Design review of a nanobody against antibiotic biosynthesis monooxygenase

The target, a monooxygenase sequence that may be a single domain: MITVSNRIPVHPDHSEAFEKRFQERLGLVDKMDGFIAYRLLRPTKEDQPYVVLTFWESEEKFRAWTSSDEFREQHKKERTLGPEAFTGPVQLEVHEIAQESGATLS

The starting nanobody: QVKLEESGGGLVQAGRSLRLSCAASEHLDDFLILGWFRQAPGKERESVAVIDDFLGIISYADSVKGRFTISRDNAKKTLYLQMNSLKPEDTAVYYCAAGKEYSYSDLSWGQGTQVTVSS

Structure prediction before any mutation:
Amino acid sequence: MITVSNRIPVHPDHSEAFEKRFQERLGLVDKMDGFIAYRLLRPTKEDQPYVVLTFWESEEKFRAWTSSDEFREQHKKERTLGPEAFTGPVQLEVHEIAQESGATLS
Amino acid sequence: QVKLEESGGGLVQAGRSLRLSCAASEHLDDFLILGWFRQAPGKERESVAVIDDFLGIISYADSVKGRFTISRDNAKKTLYLQMNSLKPEDTAVYYCAAGKEYSYSDLSWGQGTQVTVSS
Repeated sequence: MITVSNRIPVHPDHSEAFEKRFQERLGLVDKMDGFIAYRLLRPTKEDQPYVVLTFWESEEKFRAWTSSDEFREQHKKERTLGPEAFTGPVQLEVHEIAQESGATLS
Repeated sequence: QVKLEESGGGLVQAGRSLRLSCAASEHLDDFLILGWFRQAPGKERESVAVIDDFLGIISYADSVKGRFTISRDNAKKTLYLQMNSLKPEDTAVYYCAAGKEYSYSDLSWGQGTQVTVSS
């Protein structure tokens, strides 16, 4: 099981537009083989990024999604926010889950 | 591997403009990441302008925002960087990069083009 984290520095004035448009962008991911969960993390401080957090059975399953016709069809329909919405570059991180405990979050 | 070839670099005075071009051997719609990066002498390579088609985002380094514009012409298989109001701090080798897989660590890179901005 892995996590994929996109760290996206969004200008505070564009937070609502970003959340709305990115929700639309995840379309059919819930039906993809190897998809486990999605979380959109909103920063609690101005200098912190949004995090698009997805959980996958493997990195291969994630990359199969990004190469799929389902992904391409959904992303052809979307419009990008302009550069004014972002305060810096995006960072992408992939991690294995080494430890976990506690209750399932809902 | 995609072949990428940068052009349009050179020596220019501060306050002037340049447009960099990156010719690709494949259609740009085939890539999830397209971007311009730069490396100044003695520094690490940094992102300048990136089109991230996975996220639907175009982003810029703070130091170039408002002055630089990334664009693409899919018919010509060409990625552009319009650089306006150039500063001596923009002096670097500029690299075109592209990725079919969504990974910033596995990008294909061009050879680079030198941009030198004199005061």

The site spans target strands (Asn6, Ile8, Leu92), helices (Phe22, Arg25, Arg63, Thr66, Phe71, His75) and a loop (Phe86, Val90). The binder meets it mainly through CDR2, with help from CDR1, CDR3 and the framework. Numbering runs sequentially along each chain and follows no antibody scheme.

All structures and binding effects here are computed, so experiments could disagree. Every swap is in the binder, and each variant is compared with the reference, the best design up to that point.

Variant 1. Phenylalanine 54 goes to alanine, leucine 55 to arginine and glycine 56 to serine, all in CDR2. Phe54 lies against target Phe62, Trp65, Thr66 and Phe71, Leu55 against Asn6, Ile8, Phe22 and Val90, and Gly56 grazes Arg25. The model suggests these swaps leave affinity far lower than before. No reliable pose emerges. Burying a charge in the largely nonpolar pocket around position 55 is a plausible cause.

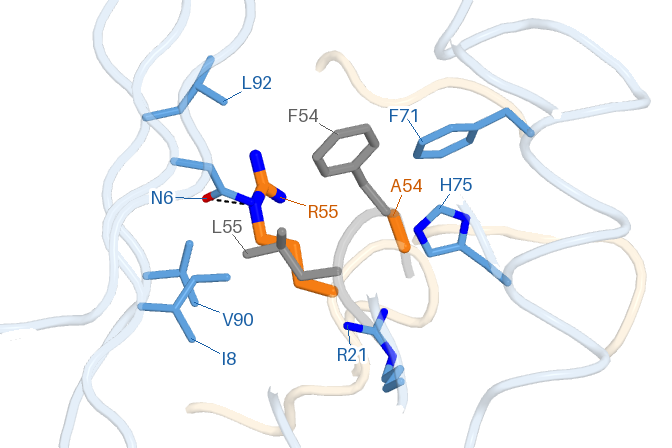
Leucine 55 to arginine and phenylalanine 54 to alanine near target Ile8, Phe71 and Val90, with old side chains gray, new ones orange and target residues blue. The close-ups each come from a single predicted structure, whose polar contacts are dashed; the text counts only contacts that most of the models share.

Variant 2. Aspartate 52 goes to tyrosine and serine 59 to phenylalanine. Both CDR2 residues only skim the target loop around Val90. My read of the prediction is a large gain in affinity, and this becomes the reference. Tyr52 rests on target Val90 and hydrogen-bonds to its backbone, while Phe59 covers Gly88 and Pro89. Flat rings probably suit this loop, where glycine and proline offer surface to stack against. The pose also shifts: binder Tyr102 reaches target Val4 and Val94, and Phe54 leaves Phe62, Trp65 and Thr66.

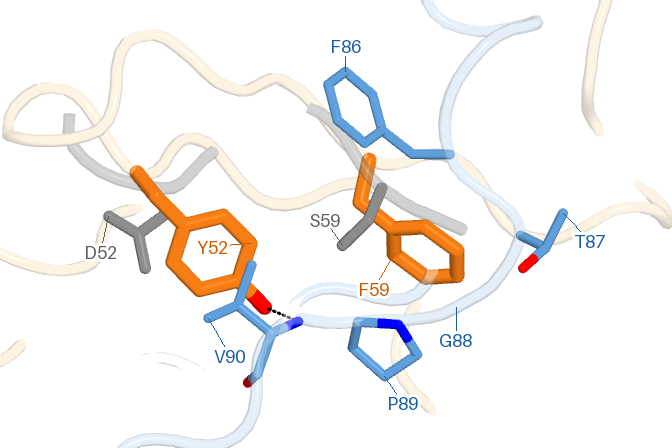
Serine 59 to phenylalanine and aspartate 52 to tyrosine beside target Gly88, Pro89 and Val90.

Variant 3. Aspartate 30 goes to leucine, phenylalanine 59 to lysine and tyrosine 102 to phenylalanine. Asp30 in CDR1 brushes target Arg72, Phe59 covers Gly88 and Pro89, and Tyr102 in CDR3 hydrogen-bonds to Asn6 amid Val4, Phe62, Leu92 and Val94. Following these swaps, the binder is predicted to bind much more weakly. Its placement is uncertain. Losing the ring at 59 or the hydroxyl at 102 could each contribute.

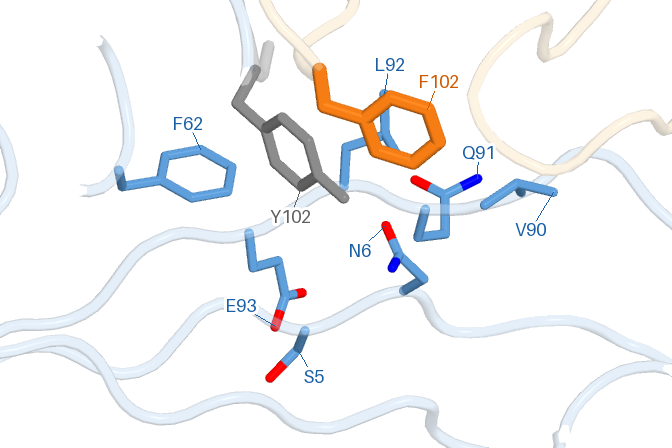
Tyrosine 102 to phenylalanine, overlaid on the earlier pose, near target Asn6, Phe62 and Leu92.

Variant 4. Leucine 55 goes to histidine, tyrosine 102 to phenylalanine and tyrosine 104 to lysine. Leu55 sits against target Asn6, Phe22 and Val90, Tyr102 bonds to Asn6, and Tyr104 to the Val90 backbone. Predicted affinity comes out far behind the reference, with no dependable pose. A polar ring may fit poorly at 55, though the CDR3 swaps also put hydrogen bonds at risk.

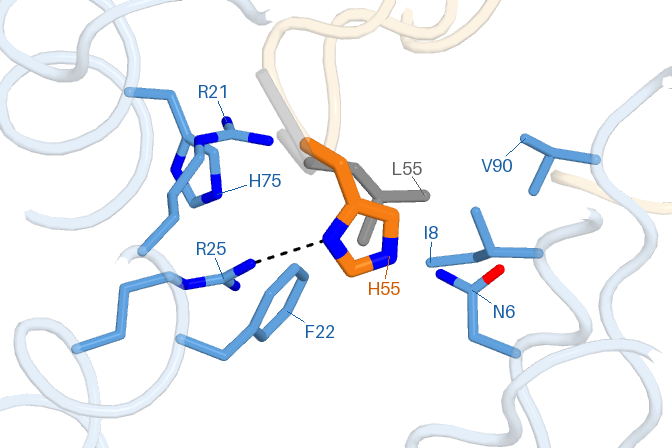
Leucine 55 to histidine among target Asn6, Ile8, Phe22 and Val90.

Variant 5. Aspartate 53 goes to arginine, phenylalanine 59 to serine and glutamate 101 to tyrosine. Asp53 leans on target His75, Phe59 on Gly88 and Pro89, and Glu101 forms a salt bridge with Arg63. The model flags a large affinity loss and cannot settle on a pose. Trading acids away beside a basic stretch of the target probably hurts, as may uncovering the loop.

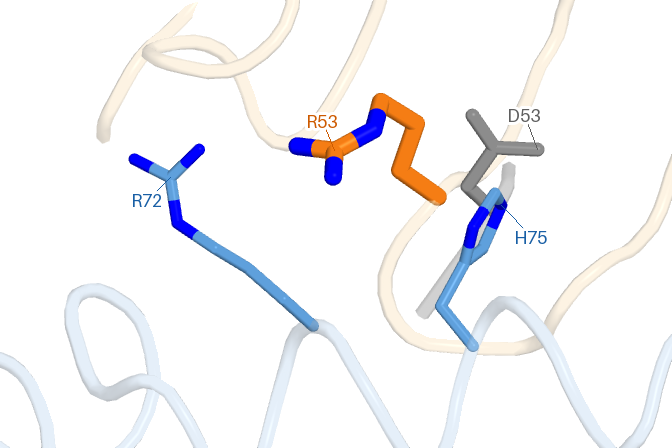
Aspartate 53 to arginine near target Arg72 and His75.

Variant 6. Isoleucine 33 goes to valine, glycine 56 to serine and phenylalanine 59 to threonine. Ile33 contacts target Leu92, Gly56 lightly touches Arg25 and Thr80, and Phe59 covers Gly88 and Pro89. These swaps are expected to make binding weaker. Ser56 hydrogen-bonds to target Arg21, His75 and Glu78, and Thr59 still meets the loop. However, Val33 hardly reaches Leu92, binder Leu32 leaves target Phe71, and binder Glu101 approaches the like-charged target Glu59. The added hydrogen bonds apparently fail to offset thinner packing and repulsion.

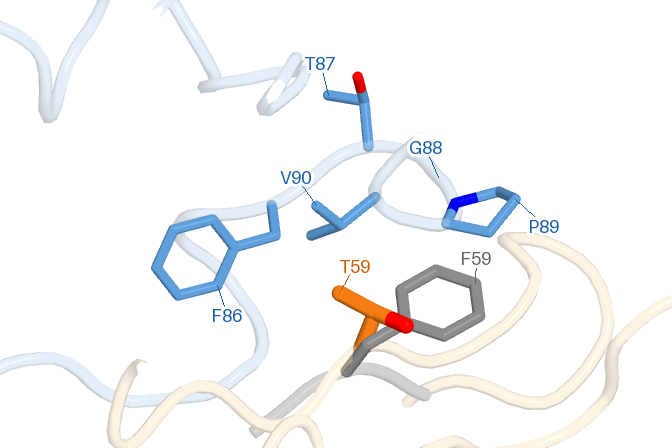
Phenylalanine 59 to threonine beside target Phe86, Gly88 and Pro89.

Variant 7. Phenylalanine 54 goes to isoleucine, tyrosine 102 to phenylalanine and tyrosine 104 to tryptophan. Phe54 contacts target Phe71, His75 and Leu92, while the tyrosines bond to Asn6 and the Val90 backbone. The model suggests affinity ends up far lower, and it finds no trustworthy pose. Removing the tyrosine hydroxyls may matter, but Phe102 has only appeared alongside other swaps, so its share is unknown.

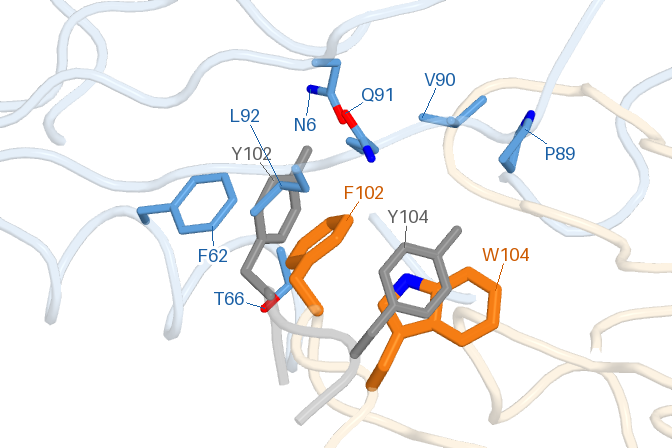
Tyrosine 102 to phenylalanine and tyrosine 104 to tryptophan near target Asn6, Val90 and Leu92.

Variant 8. Tyrosine 52 goes to glutamine and phenylalanine 59 to serine. These rings cover the target loop from Gly88 to Val90. I read the prediction as a large loss in affinity. No convincing complex forms. Glutamine can still hydrogen-bond, so the missing aromatic surface seems the likelier problem, in keeping with variant 2.

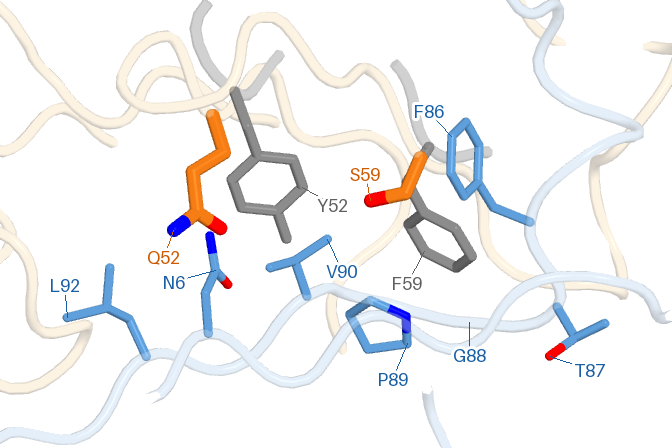
Phenylalanine 59 to serine and tyrosine 52 to glutamine along target Gly88, Pro89 and Val90.

Variant 9. Isoleucine 58 goes to asparagine and tyrosine 104 to phenylalanine. Ile58 just reaches target Pro83 and Phe86, and Tyr104 bonds to the Val90 backbone. After these swaps, modelled binding is much weaker and the pose is unresolved. Such modest contacts do not readily explain so large a drop.

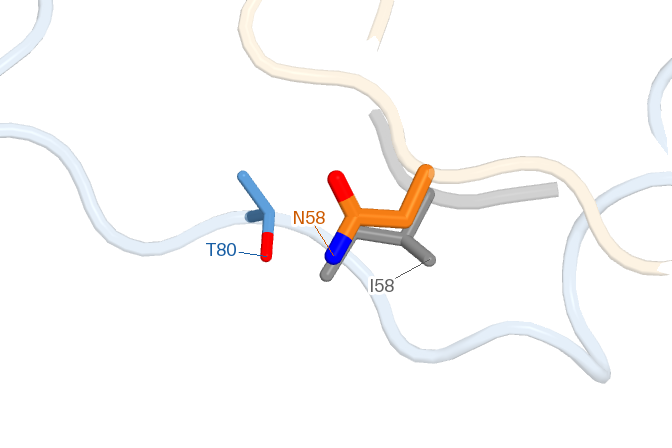
Isoleucine 58 to asparagine, shown with target Thr80.

Variant 10. Leucine 55 goes to tryptophan and tyrosine 102 to leucine. Leu55 lies against target Asn6, Phe22 and Val90, and Tyr102 spans the strands from Val4 to Val94. Computed affinity falls far behind the reference. Trp55 meets target Ile8, Phe22, Arg25 and Val52, but without the former backbone hydrogen bond to Arg25, and Leu102 holds only Leu92. The indole may be too bulky to seat properly, while CDR3 loses much of its hold on the strands.

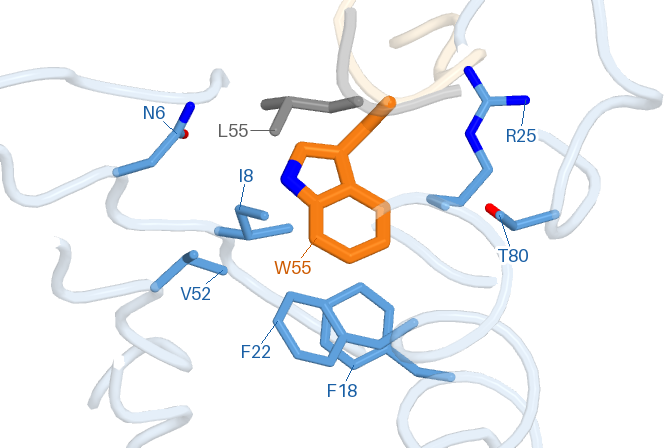
Leucine 55 to tryptophan among target Ile8, Phe22, Arg25 and Val52.

Variant 11. Phenylalanine 54 goes to serine, tyrosine 102 to glycine and serine 103 to tyrosine. Phe54 contacts target Phe71, His75 and Leu92, Tyr102 spans the strands, and Ser103 has no lasting contact. The model flags an affinity gain, making this the reference. Ser54 keeps target Phe71 and Gly102 makes little contact, while Tyr103 rests on Leu92 and hydrogen-bonds to Arg63. The new tyrosine probably takes over part of its neighbour's job, something earlier swaps at 102 did not provide for. Neither original ring is indispensable in this combination.

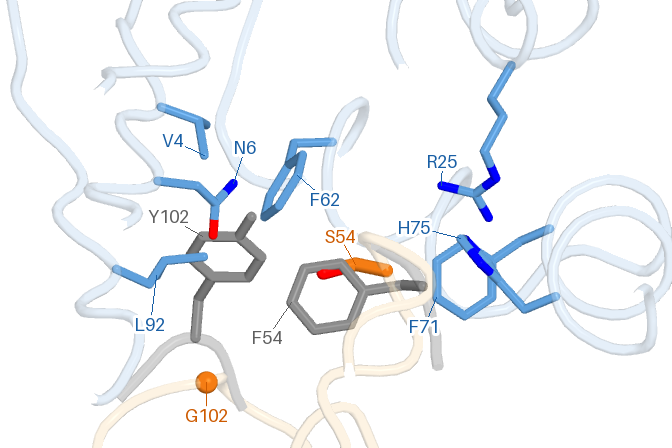
Tyrosine 102 to glycine and phenylalanine 54 to serine near target Asn6, Phe62, Phe71 and Leu92.

Variant 12. Aspartate 53 goes to phenylalanine, leucine 55 to valine and tyrosine 104 to aspartate. Asp53 grazes target His75, Leu55 fills the pocket of Asn6, Ile8, Phe22 and Val90, and Tyr104 touches Gln91 and bonds to the Val90 backbone. These swaps are expected to make binding tighter, and they are carried forward as the reference. Phe53 lies against target Phe71 and His75, plausibly replacing the ring lost from 54. Val55 keeps the pocket contacts, and its backbone bonds to Arg25. Binder Ser54 now bonds to target Asn6, and Tyr103 reaches Val94. Asp104 makes scant contact and Tyr52 loses its hydrogen bond, so those bonds to the Val90 backbone look dispensable here.

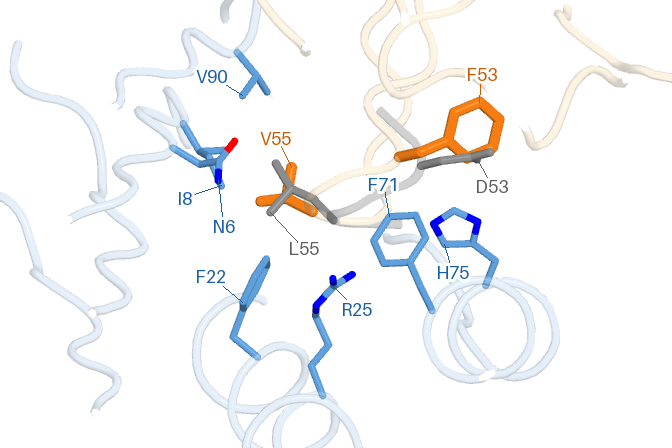
Leucine 55 to valine and aspartate 53 to phenylalanine with target Ile8, Phe22, Phe71 and His75.

Variant 13. Isoleucine 57 goes to valine and aspartate 104 to arginine. Ile57 nestles against target Ile8, Phe86 and Val90, while Asp104 skims Val90 and Gln91. The model suggests affinity stays about where it was, so the reference stands. Val57 keeps the same partners, Arg104 makes no steady contact, and binder Tyr103 slips off target Val94. Valine's similar branching probably preserves the fit, and position 104 seems peripheral enough to accept either charge.

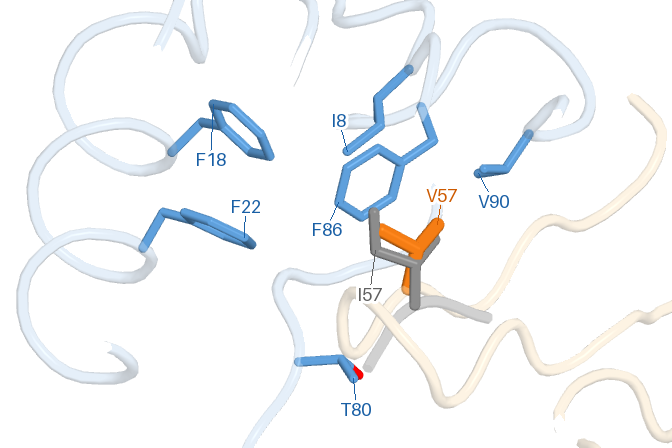
Isoleucine 57 to valine beside target Ile8, Phe86 and Val90.

Variant 14. Tyrosine 52 goes to aspartate, phenylalanine 59 to serine and glycine 102 to tyrosine, all starting residues. Tyr52 covers target Pro89 and Val90, Phe59 covers Phe86, Gly88 and Pro89, and Gly102 lightly touches Arg63 and Leu92. My read is a large predicted loss in affinity. The pose becomes unreliable. Stripping the rings from the loop is again the likely cause, though Tyr102 might also crowd Tyr103.

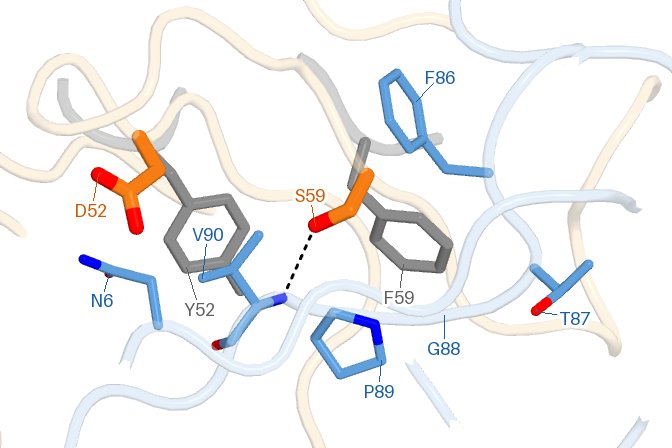
Phenylalanine 59 to serine and tyrosine 52 to aspartate along the target loop from Phe86 to Val90.

Variant 15. Valine 55 goes to glutamine and isoleucine 57 to leucine. Both contact target Ile8 and Val90, with Val55 also meeting Phe22 and Ile57 meeting Phe86. Following these swaps, the binder is predicted to bind much more weakly, with no clear pose. A polar amide probably sits badly in this oily pocket, and leucine's different branching may add to the mismatch.

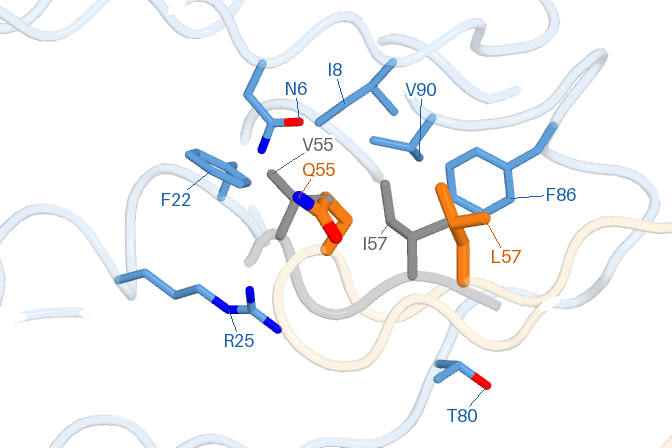
Valine 55 to glutamine and isoleucine 57 to leucine among target Ile8, Phe22, Phe86 and Val90.

Variant 16. Aspartate 29 goes to tyrosine, phenylalanine 53 to arginine and isoleucine 57 to aspartate. Asp29 lies against target Arg72, Phe53 against Phe71 and His75, and Ile57 against Ile8, Phe86 and Val90. Predicted affinity comes out far behind the reference, and no credible pose is found. Charges replace nonpolar side chains at 53 and 57, and shedding their water is probably costly.

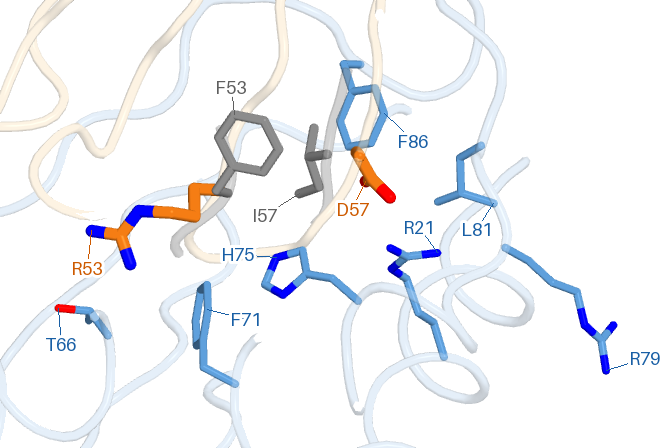
Isoleucine 57 to aspartate and phenylalanine 53 to arginine near target Phe71, His75 and Phe86.

The best design overall is variant 12, which combines the swaps of variants 2, 11 and 12. It has a confidently modelled interface and is predicted to bind far better than the start.

Its sequence: QVKLEESGGGLVQAGRSLRLSCAASEHLDDFLILGWFRQAPGKERESVAVIYFSVGIIFYADSVKGRFTISRDNAKKTLYLQMNSLKPEDTAVYYCAAGKEGYDSDLSWGQGTQVTVSS

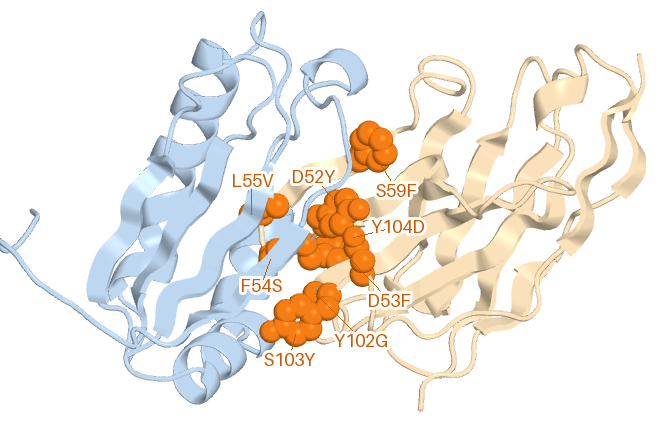
The whole final complex, with the target pale blue, the binder pale orange and side chains that differ from the start as orange spheres.

The predictions favor an interface carried by CDR2, although no swap was tested alone. They favor compact, branched, nonpolar side chains at binder positions 55 and 57, facing target Ile8, Phe22, Phe86 and Val90: valine or leucine at 55, and isoleucine or valine at 57. Aromatics at 52 and 59 over the loop from Gly88 to Val90 have the most consistent support. Binder Phe53 suits target Phe71 and His75, with Ser54 beside it bonding to Asn6.

In CDR3, the model prefers Tyr103, paired with Gly102, to cover target Leu92 and Val94 and bond to Arg63. Binder acids remain near the target's arginines, Asp29 and Asp30 by Arg72 and Glu101 by Arg63, while position 104 tolerates either charge in this setting. The predictions argue against polar or bulky residues at 55, aspartate at 57, arginine at 53, giving up the rings at 52 and 59, and removing the tyrosine at 102 without supplying one next door.